Stepwise changes to a minibinder against a methyltransferase

Target methyltransferase: MTSSATPRSSSATRRSLLAGGAMAAVALAAGCKPKQGDSDAAAADAAPEVEGPPEGSLEWAVVGPWRAGDRPRDEFRHPMETLRFFGLQPSMTVVDFWPGSGWYTEIVAPYLKAGKGTYYAALFAVGPGSDPAQGALNTAFEQRFTGDRRLYGNIEITAFGATSGPAAPAGTADLALFMRTLHAWMAAGIVEKAFADAFSALRPGGVLGIEQHRLEADEDQDPAAANGYVQEAFVRQLAAEAGFVFVESSEVNANEADTKDHPFGVETLAPQRLTAPQGQPANPAFDRGPYDAIGESDRMTLKFRKPE

Starting binder, 67 residues: SDEELVKLIKENPELFAKGLAEIVRLASSLDFKEETVKKALSKFPGVDVDKVYDFFSSPKVRRLLLR

The predicted pose of the binder on its target:
């Protein structure tokens, strides 16, 4: 069953992907095995019914088989709890600023497709003189996510950058996401524009959700966030200056194992796993063990609201 | 290198994007190995496997991609 709404095919009819355990349990199977009288009706009682999460639920989107390669990071990122904390609902319009590889896109887009919501991917704003890497990554994102409309729906592609237009039509979004992006925008000098563009895209009462590598409160905030860590107080100030009201923080993405003093900044940690300073070749002799053992960085998880 | 990358993209943009999208799909693994990636890329005729892998493995690209 490849269609989410109207399955007509028997060959892909795999509503349940789990082995429905049961034989002894049940024997019975469904195979041609009924023959010893156990079991046509035994189909009703034979194997324990295997239930996956209901299609279209957030749980369904988080555990979906299309995410098999990315789900190992769920233990560090807690995507279900994070998205519930932001108040994600299936009928929402969501704008995701610089979704990267689409780690959250794999969850949010199927969820919104199933609930008749809308997902905006604000990709890199590329033009003459842009880093060719950004254009290539935009193309890869588009190939992956607009090529499977049955799963991801009709993803809206927009752009965010220093001189970009709206990331979504003004006043239309219920939720805007800044997922591990702030340090890159601070380094590029566009973080204030990001908050302004999110504010403009959100309806009155709409939510800005932020996840970010967290600098200790008693450190000095580098305005360029060169080590990739950002103070919560600095983020709250940026949001307030853009007109947002702070709602709540969560410790769901905290990791006290992160000492925040890594040789190449936060990108020493997974998933970037740097082994040398930026601009230098990878060093195969660098001992990854202590940094991989940390998992991923300690992170703030913050919710803000555009006033009514 | 940047010039070579721009040439590679311009010459085969759709094929390059498909190869890179496959690398992106593989990149969430903690044990992301060069030979595994290059084997997957070799399935795309006309792709310069070594150049696409070098692009993906660069710290600049990993910073933009793997957040």
């Amino acid at each position: 069953m490849t269609s989410s709404a109207t399955p007509r095919s028997s060959s892909a009819t795999r509503r349940s992907l789990l082995a429905g355990g049961a034989m002894a349990a049940v024997a019975l199977a469904a195979g041609c095995k009924p023959k010893q009288g156990d079991s046509d009706a035994a189909a009703a009682d034979a194997a324990p019914e295997v239930e996956g999460p209901p299609e279209g639920s957030l749980e369904w989107a988080v555990v979906g088989p299309w995410r098999a390669g990315d789900r190992p990071r769920d233990e560090f990122r807690h995507p279900m709890e994070t998205l519930r904390f932001f108040g994600l609902q299936p009928s929402m319009t969501v704008v995701d600023f610089w979704p990267g590889s689409g780690w959250y896109t794999e969850i949010v887009a199927p969820y919104l497709k199933a609930g008749k919501g809308t997902y905006y991917a604000a990709l890199f704003a590329v033009g003459p003189g842009s880093d060719p890497a950004q254009g290539a990554l935009n193309t890869a994102f588009e190939q992956r996510f607009t090529g499977d409309r049955r799963l991801y729906g009709n993803i809206e592609i927009t752009a965010f950058g220093a001189t970009s237009g709206p990331a979504a039509p003004a006043g239309t979004a219920d939720l805007a996401l800044f997922m591990r992006t702030l340090h890159a925008w601070m380094a590029a000098g566009i973080v204030e524009k990001a908050f302004a563009d999110a504010f403009s895209a959100l309806r009155p009462g709409g939510v800005l959700g932020i996840e970010q590598h967290r600098l200790e409160a008693d450190e000095d905030q580098d305005p360029a966030a060169a080590n990739g860590y950002v103070q919560e107080a600095f983020v709250r100030q940026l949001a307030a200056e853009a007109g947002f009201v702070f709602v709540e923080s969560s410790e769901v993405n905290a990791n006290e194992a992160d000492t925040k003093d890594h040789p190449f900044g936060v990108e020493t940690l997974a998933p970037q796993r740097l082994t040398a300073p930026q601009g230098q070749p990878a060093n195969p002799a660098f001992d990854r063990g202590p940094y991989d053992a940390i998992g991923e960085s300690d992170r703030m998880t913050l919710k803000f609201r555009k006033p009514e | 290198s940047d010039e070579e990358l721009v040439k590679l993209i311009k010459e085969n943009p759709e094929l390059f994007a498909k190869g890179l999208a496959e690398i992106v799909r593989l990149a969430s693994s903690l044990d992301f190995k060069e030979e595994t990636v290059k084997k997957a890329l070799s399935k795309f005729p006309g792709v310069d496997v070594d150049k696409v892998y070098d692009f993906f493995s660069s710290p600049k690209v990993r910073r933009l991609l793997l957040r």

Binder helices 1, 2 and 4 lay against a target helix running through P132, A136, L137, A140 and Q143. Helix 5 and the binder's tail reached target loops around W98, S101, R180 and Q272. All structures and effects on binding here were computed, not measured. Each step was compared with the reference, the best design up to that point. Replacements always refer to binder residues.

1. V24→A and L65→A shortened side chains in helices 2 and 5. Both had rested on target S101, and L65 also on L137. The calculation was indifferent, and the reference stayed. A24 only grazed S101, but A65 kept the backbone hydrogen bond to it and still met L137, suggesting that side-chain bulk mattered little here.

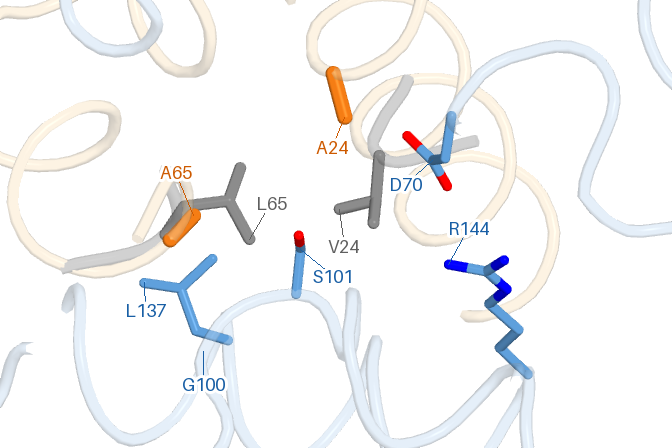
L65→A and V24→A near target S101 and L137, with old side chains gray, new ones orange and target residues blue. Only one of the repeated predictions is pictured each time, with dashes for its possible hydrogen bonds; the text counts only contacts that most of the models share.

2. S28→R came with P59→R. S28, in helix 2, had hydrogen-bonded to target D70 and the G69 backbone, while P59, in helix 5, had leaned on target L274. The pair was strongly disfavored by the calculation and dropped. No reliable pose emerged. Long arginines may have been hard to fit where compact residues had sat.

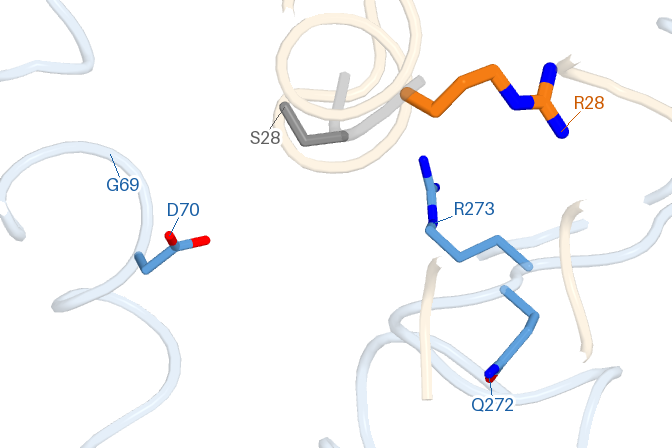
S28→R beside target G69 and D70.

3. S28→D altered the same serine, and F55→Y added a hydroxyl to the helix 4 ring lying on target A133 and A136. The calculation disfavored the variant, which was set aside. Its placement was uncertain, but aspartate could have repelled target D70, or the hydroxyl may have suited the alanine surface poorly.

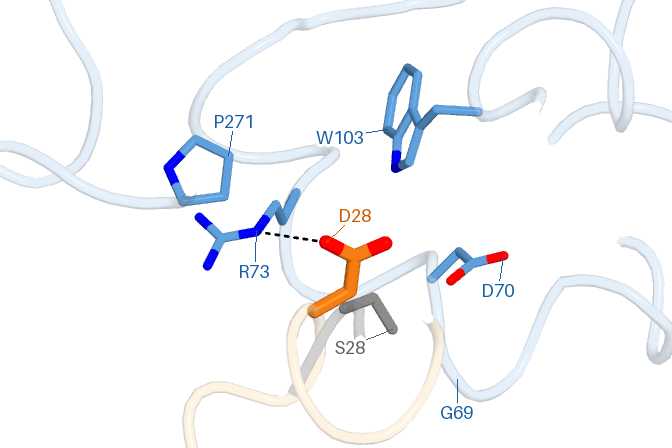
S28→D near target G69, D70 and R73.

4. I9→L and F16→M changed helices 1 and 2. I9 had just brushed target P132 and A136, and F16 had packed against A136. The result was about even, leaving the reference in place. Neither new residue held a steady contact. The binder shifted, and salt bridges from its E22 and R25 to target R144 and D70 may have offset lost packing.

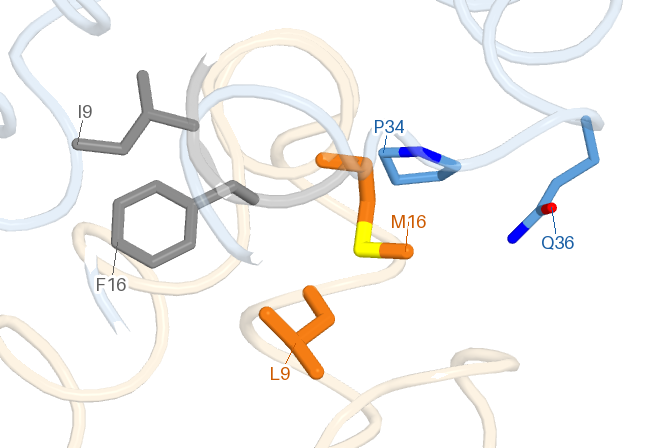
F16→M and I9→L, with the old binder laid onto the new pose and target P34 and Q36 drawn.

5. E14→D shortened a helix 2 residue at the fringe of target Q143, and F55→L removed the ring over target A133 and A136. This combination was disfavored and not kept. Without a dependable pose the cause stayed open, though leucine might have covered the alanines less well.

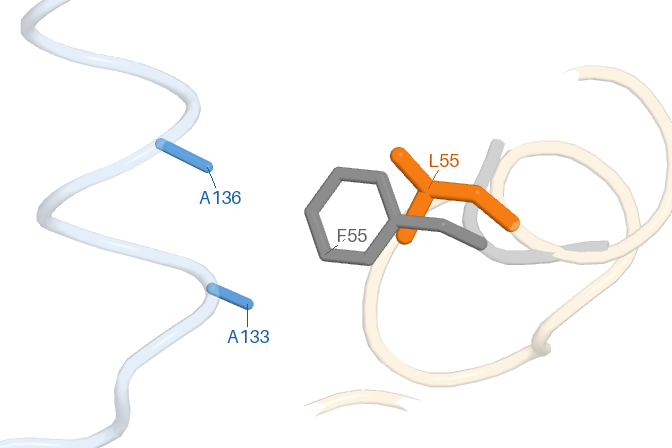
F55→L beside target A133 and A136.

6. R62→K and R67→L were made in helix 5 and the tail. R62 had hydrogen-bonded to the target Q272 backbone. R67 had lain against target W98, R180 and T181, with hydrogen bonds to W98, R77 and R180. The calculation showed no real preference, so the reference stood. In a shifted pose, K62 kept the Q272 bond, while L67 packed on W98 and G100 and bonded to R180 through its backbone. Arginine itself seemed dispensable at both positions.

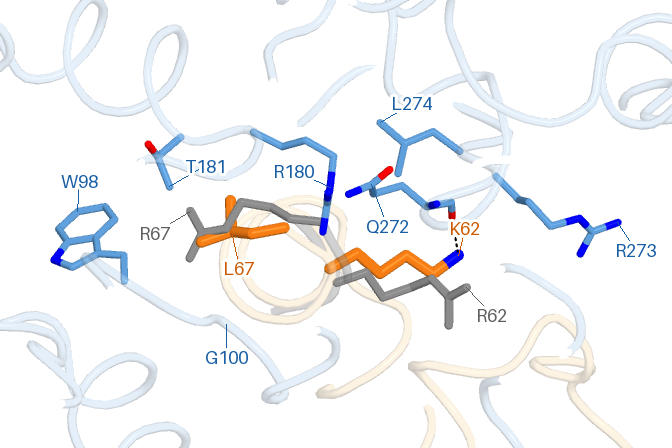
R67→L and R62→K among target W98, G100, R180 and Q272.

7. S28→R was paired with F55→V, changing the serine at target G69 and D70 and the ring on A133 and A136. The calculation weighed heavily against the pair, and it was discarded. No trustworthy pose resulted. Crowding at 28 and lost coverage at 55 were both plausible causes.

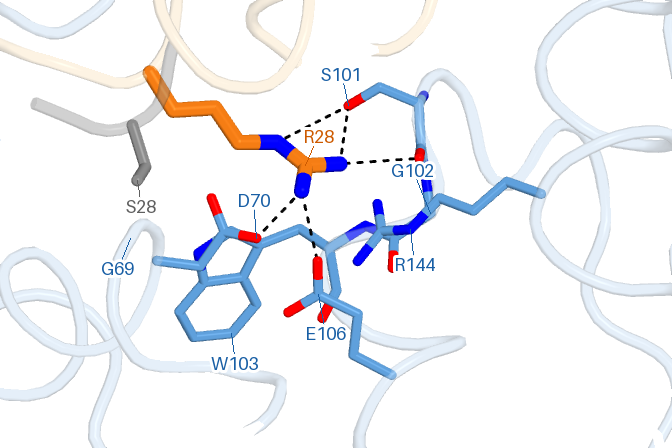
S28→R near target G69, D70 and W103.

8. R62→H and R67→V revisited the arginines that had contacted target Q272 and W98. The variant was disfavored and left behind, with no well-defined pose. Histidine and valine may have lacked the reach that lysine and leucine had offered in step 6.

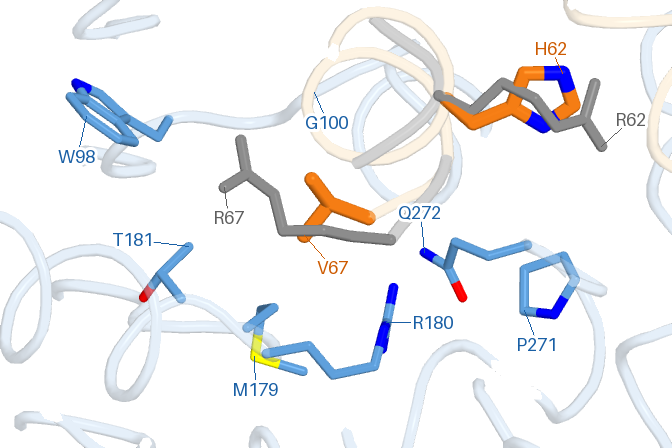
R67→V and R62→H near target W98, R180 and Q272.

9. R63→Q and L64→F changed neighbors in helix 5. R63 had touched target Q278 and formed a salt bridge with E267, and L64 had nestled against target F124 and L137. The calculation disfavored this, and the reference held. The pose was unresolved. Glutamine could not supply the charge pair, and phenylalanine may have been too bulky.

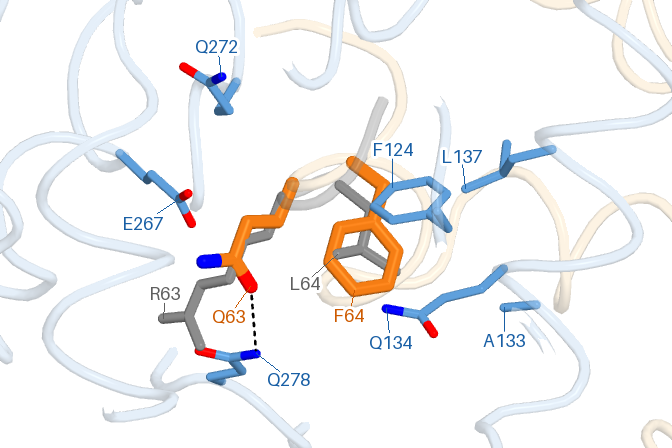
L64→F and R63→Q near target F124, L137 and E267.

10. A21→G trimmed a helix 2 residue that had skimmed target A140 and R144, while F32→P changed a loop residue with no lasting target contact. The pair was favored by the calculation and became the reference. The G21 backbone hydrogen-bonded to target Q143, and binder L64 gained contact with target Q134. P32 stayed off the interface. Losing the methyl may have let helix 2 approach Q143, though proline could also have helped by stiffening the loop.

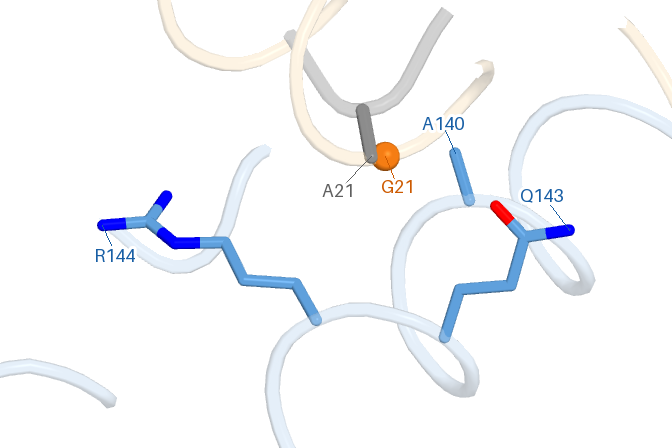
A21→G beside target A140, Q143 and R144.

11. L5→D and K33→D introduced acids. L5, in helix 1, had covered target P132 and A133, whereas loop residue K33 had no steady partner. The calculation favored them, and both were carried forward. D5 still touched P132 but sat near the like charge of target D131, and D33 made no stable contact, so local contacts did not explain the gain. A new salt bridge between binder D31 and target R273 may have contributed.

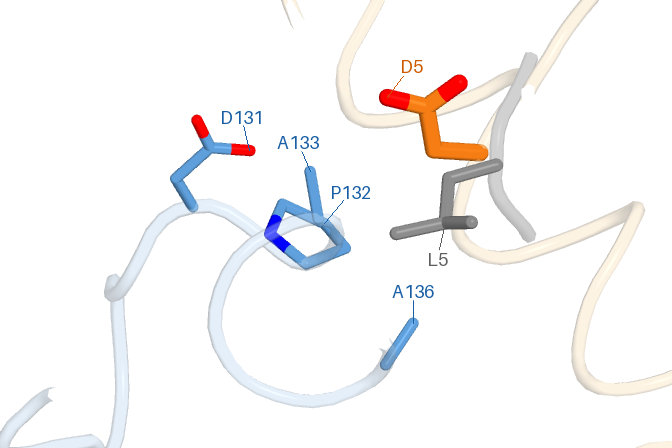
L5→D near target D131, P132 and A133.

12. G21→D and L64→N replaced the glycine bonded to target Q143 and the leucine among target F124, A133, Q134 and L137. They were strongly disfavored and not adopted. The binder moved, D21 landed near acidic target E106, and N64 retained only F124 and L137. Charge repulsion and an amide on a greasy patch probably both cost something.

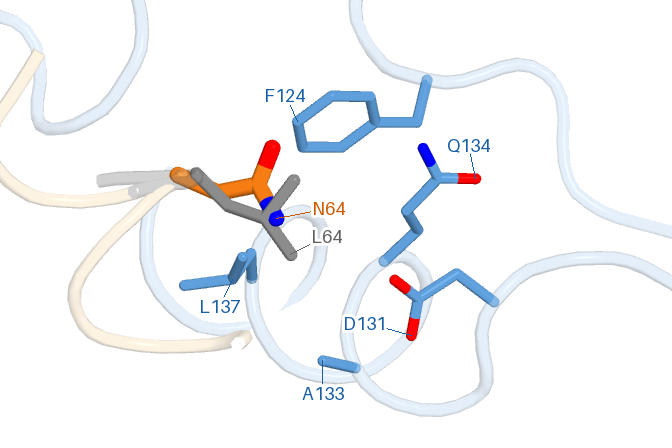
L64→N among target F124, A133, Q134 and L137.

13. S29→L changed a loop residue that had barely reached target G69. L66→D changed a tail residue that had packed on target P271 and bonded through its backbone to Q272. Favored by the calculation, this variant took over as the reference. L29 settled on G69, D66 formed a salt bridge with target R180, and binder R67 moved onto P271. Either the added packing or an acid facing this arginine-rich region could have explained the gain.

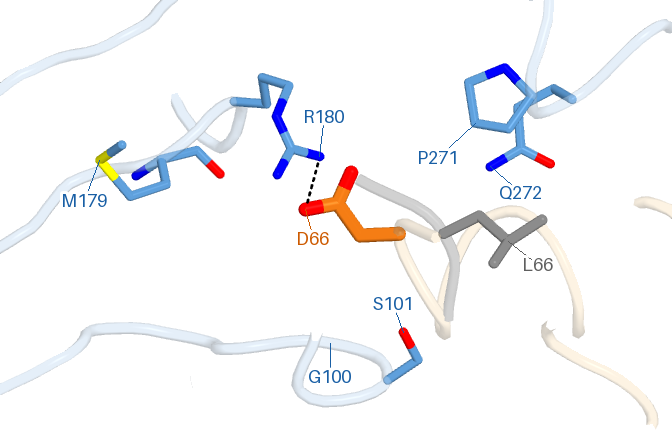
L66→D near target R180, P271 and Q272.

14. F16→L and G21→Y were both in helix 2. Each old residue had hydrogen-bonded through its backbone to target Q143, and F16 had also lain on A136. The calculation strongly disfavored the pair, which was abandoned. No credible pose was found. Since methionine had been tolerated at 16, a large ring in glycine's place seemed the likelier problem.

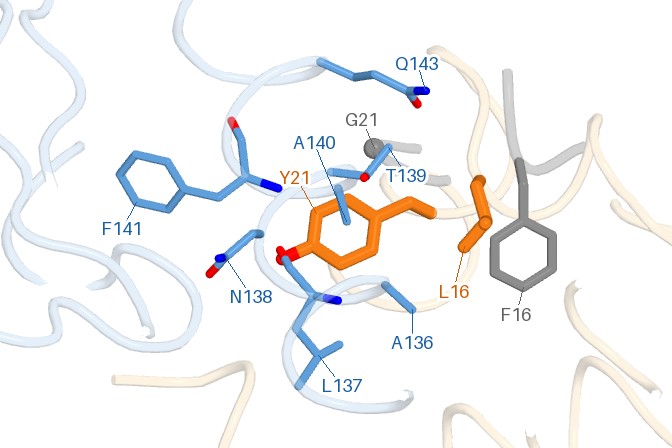
F16→L and G21→Y laid onto the earlier design's pose, near target A136, A140 and Q143.

15. D31→K reversed the loop charge paired with target R273, and L64→Q altered the leucine against target F124, A133, Q134 and L137. These were disfavored by a wide margin, and the reference remained. In a displaced pose, K31 paired with target D70 instead, and Q64 lost A133 and Q134. The new salt bridge apparently could not make up for the old one and the leucine's fit.

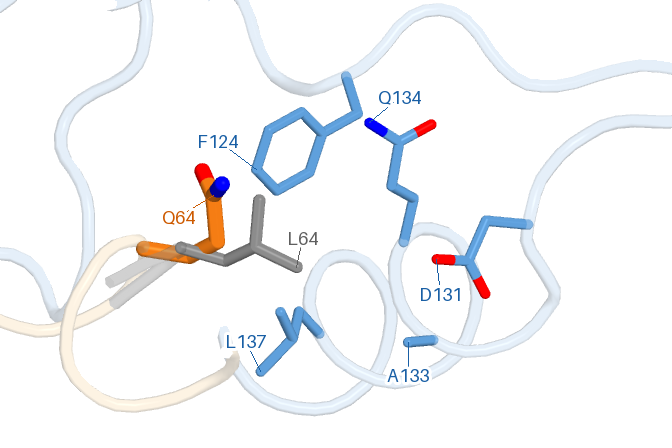
L64→Q among target F124, A133, Q134 and L137.

16. D2→N neutralized a helix 1 acid that had touched target P132 close to D131. L20→A shortened a helix 2 residue spanning target A136, T139 and A140. The calculation favored the result, making it the reference. N2 kept P132 without the charge conflict, and A20 kept A140 and the backbone bond to Q143. Binder D66 lost its salt bridge to target R180. Reduced repulsion or an easier fit for helix 2 may have outweighed that loss.

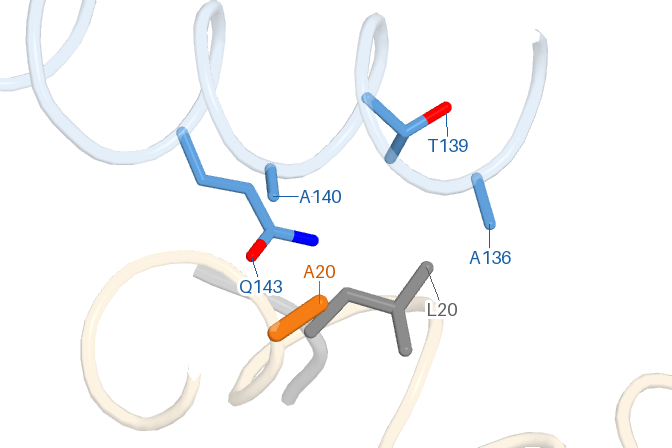
L20→A beside target A136, T139, A140 and Q143.

17. V61→P and L64→Y changed helix 5, where both old residues had met target L137, and L64 also F124, A133 and Q134. The pair was heavily disfavored and rejected. No convincing pose formed. Proline may have distorted the helix, and tyrosine may have overfilled the leucine's site.

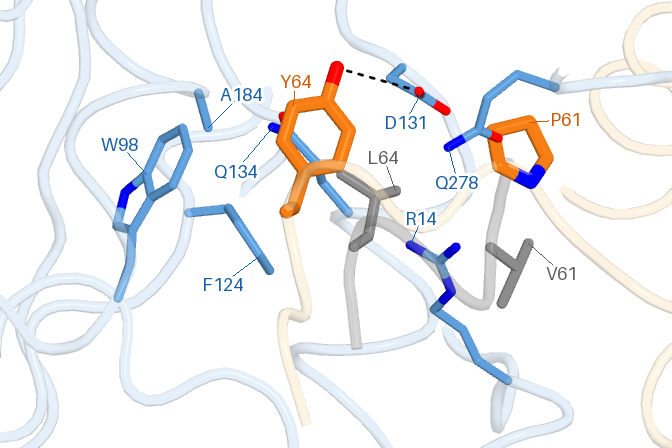
L64→Y and V61→P near target F124, D131 and Q134.

The best design came from step 16 and carried D2→N, L5→D, L20→A, A21→G, S29→L, F32→P, K33→D and L66→D. The calculation strongly favored it over the start and gave it a confident interface.

Final binder: SNEEDVKLIKENPELFAKGAGEIVRLASLLDPDEETVKKALSKFPGVDVDKVYDFFSSPKVRRLLDR

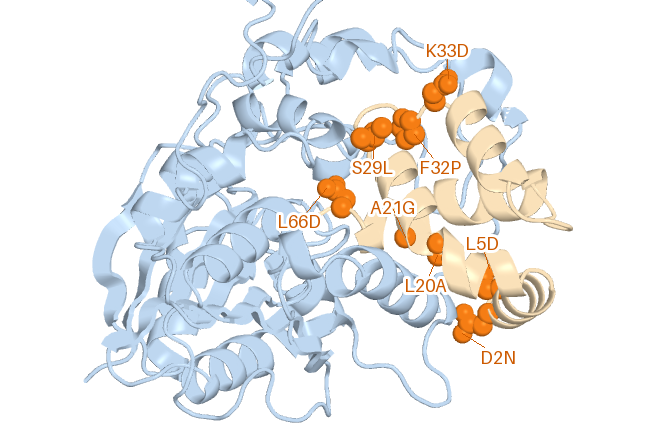
The final complex, with the target pale blue, the binder pale orange and side chains that differ from the start as orange spheres.

The predictions favored a binder anchored by helix 5, with a medium-sized nonpolar residue at 64 against target F124 and L137, supported by V61 and the backbone bond from 65 to target S101. They favored small residues at 20 and 21, where helix 2's backbone met target Q143, along with serine at 28, leucine at 29 and phenylalanine at 55 over target A133. The preferred design matched charges across the interface: binder D31 with target R273, D66 with R77, K60 with D131, and R63 with E267. It also had a neutral residue at 2, although an acid at 5 was accepted near target D131.

Variants with polar or aromatic residues at 64, charged or large ones at 21 or 28, substitutes for F55, lysine at 31 or proline at 61 were all disfavored. Because every replacement came with a partner, these preferences remained inferences from pairs.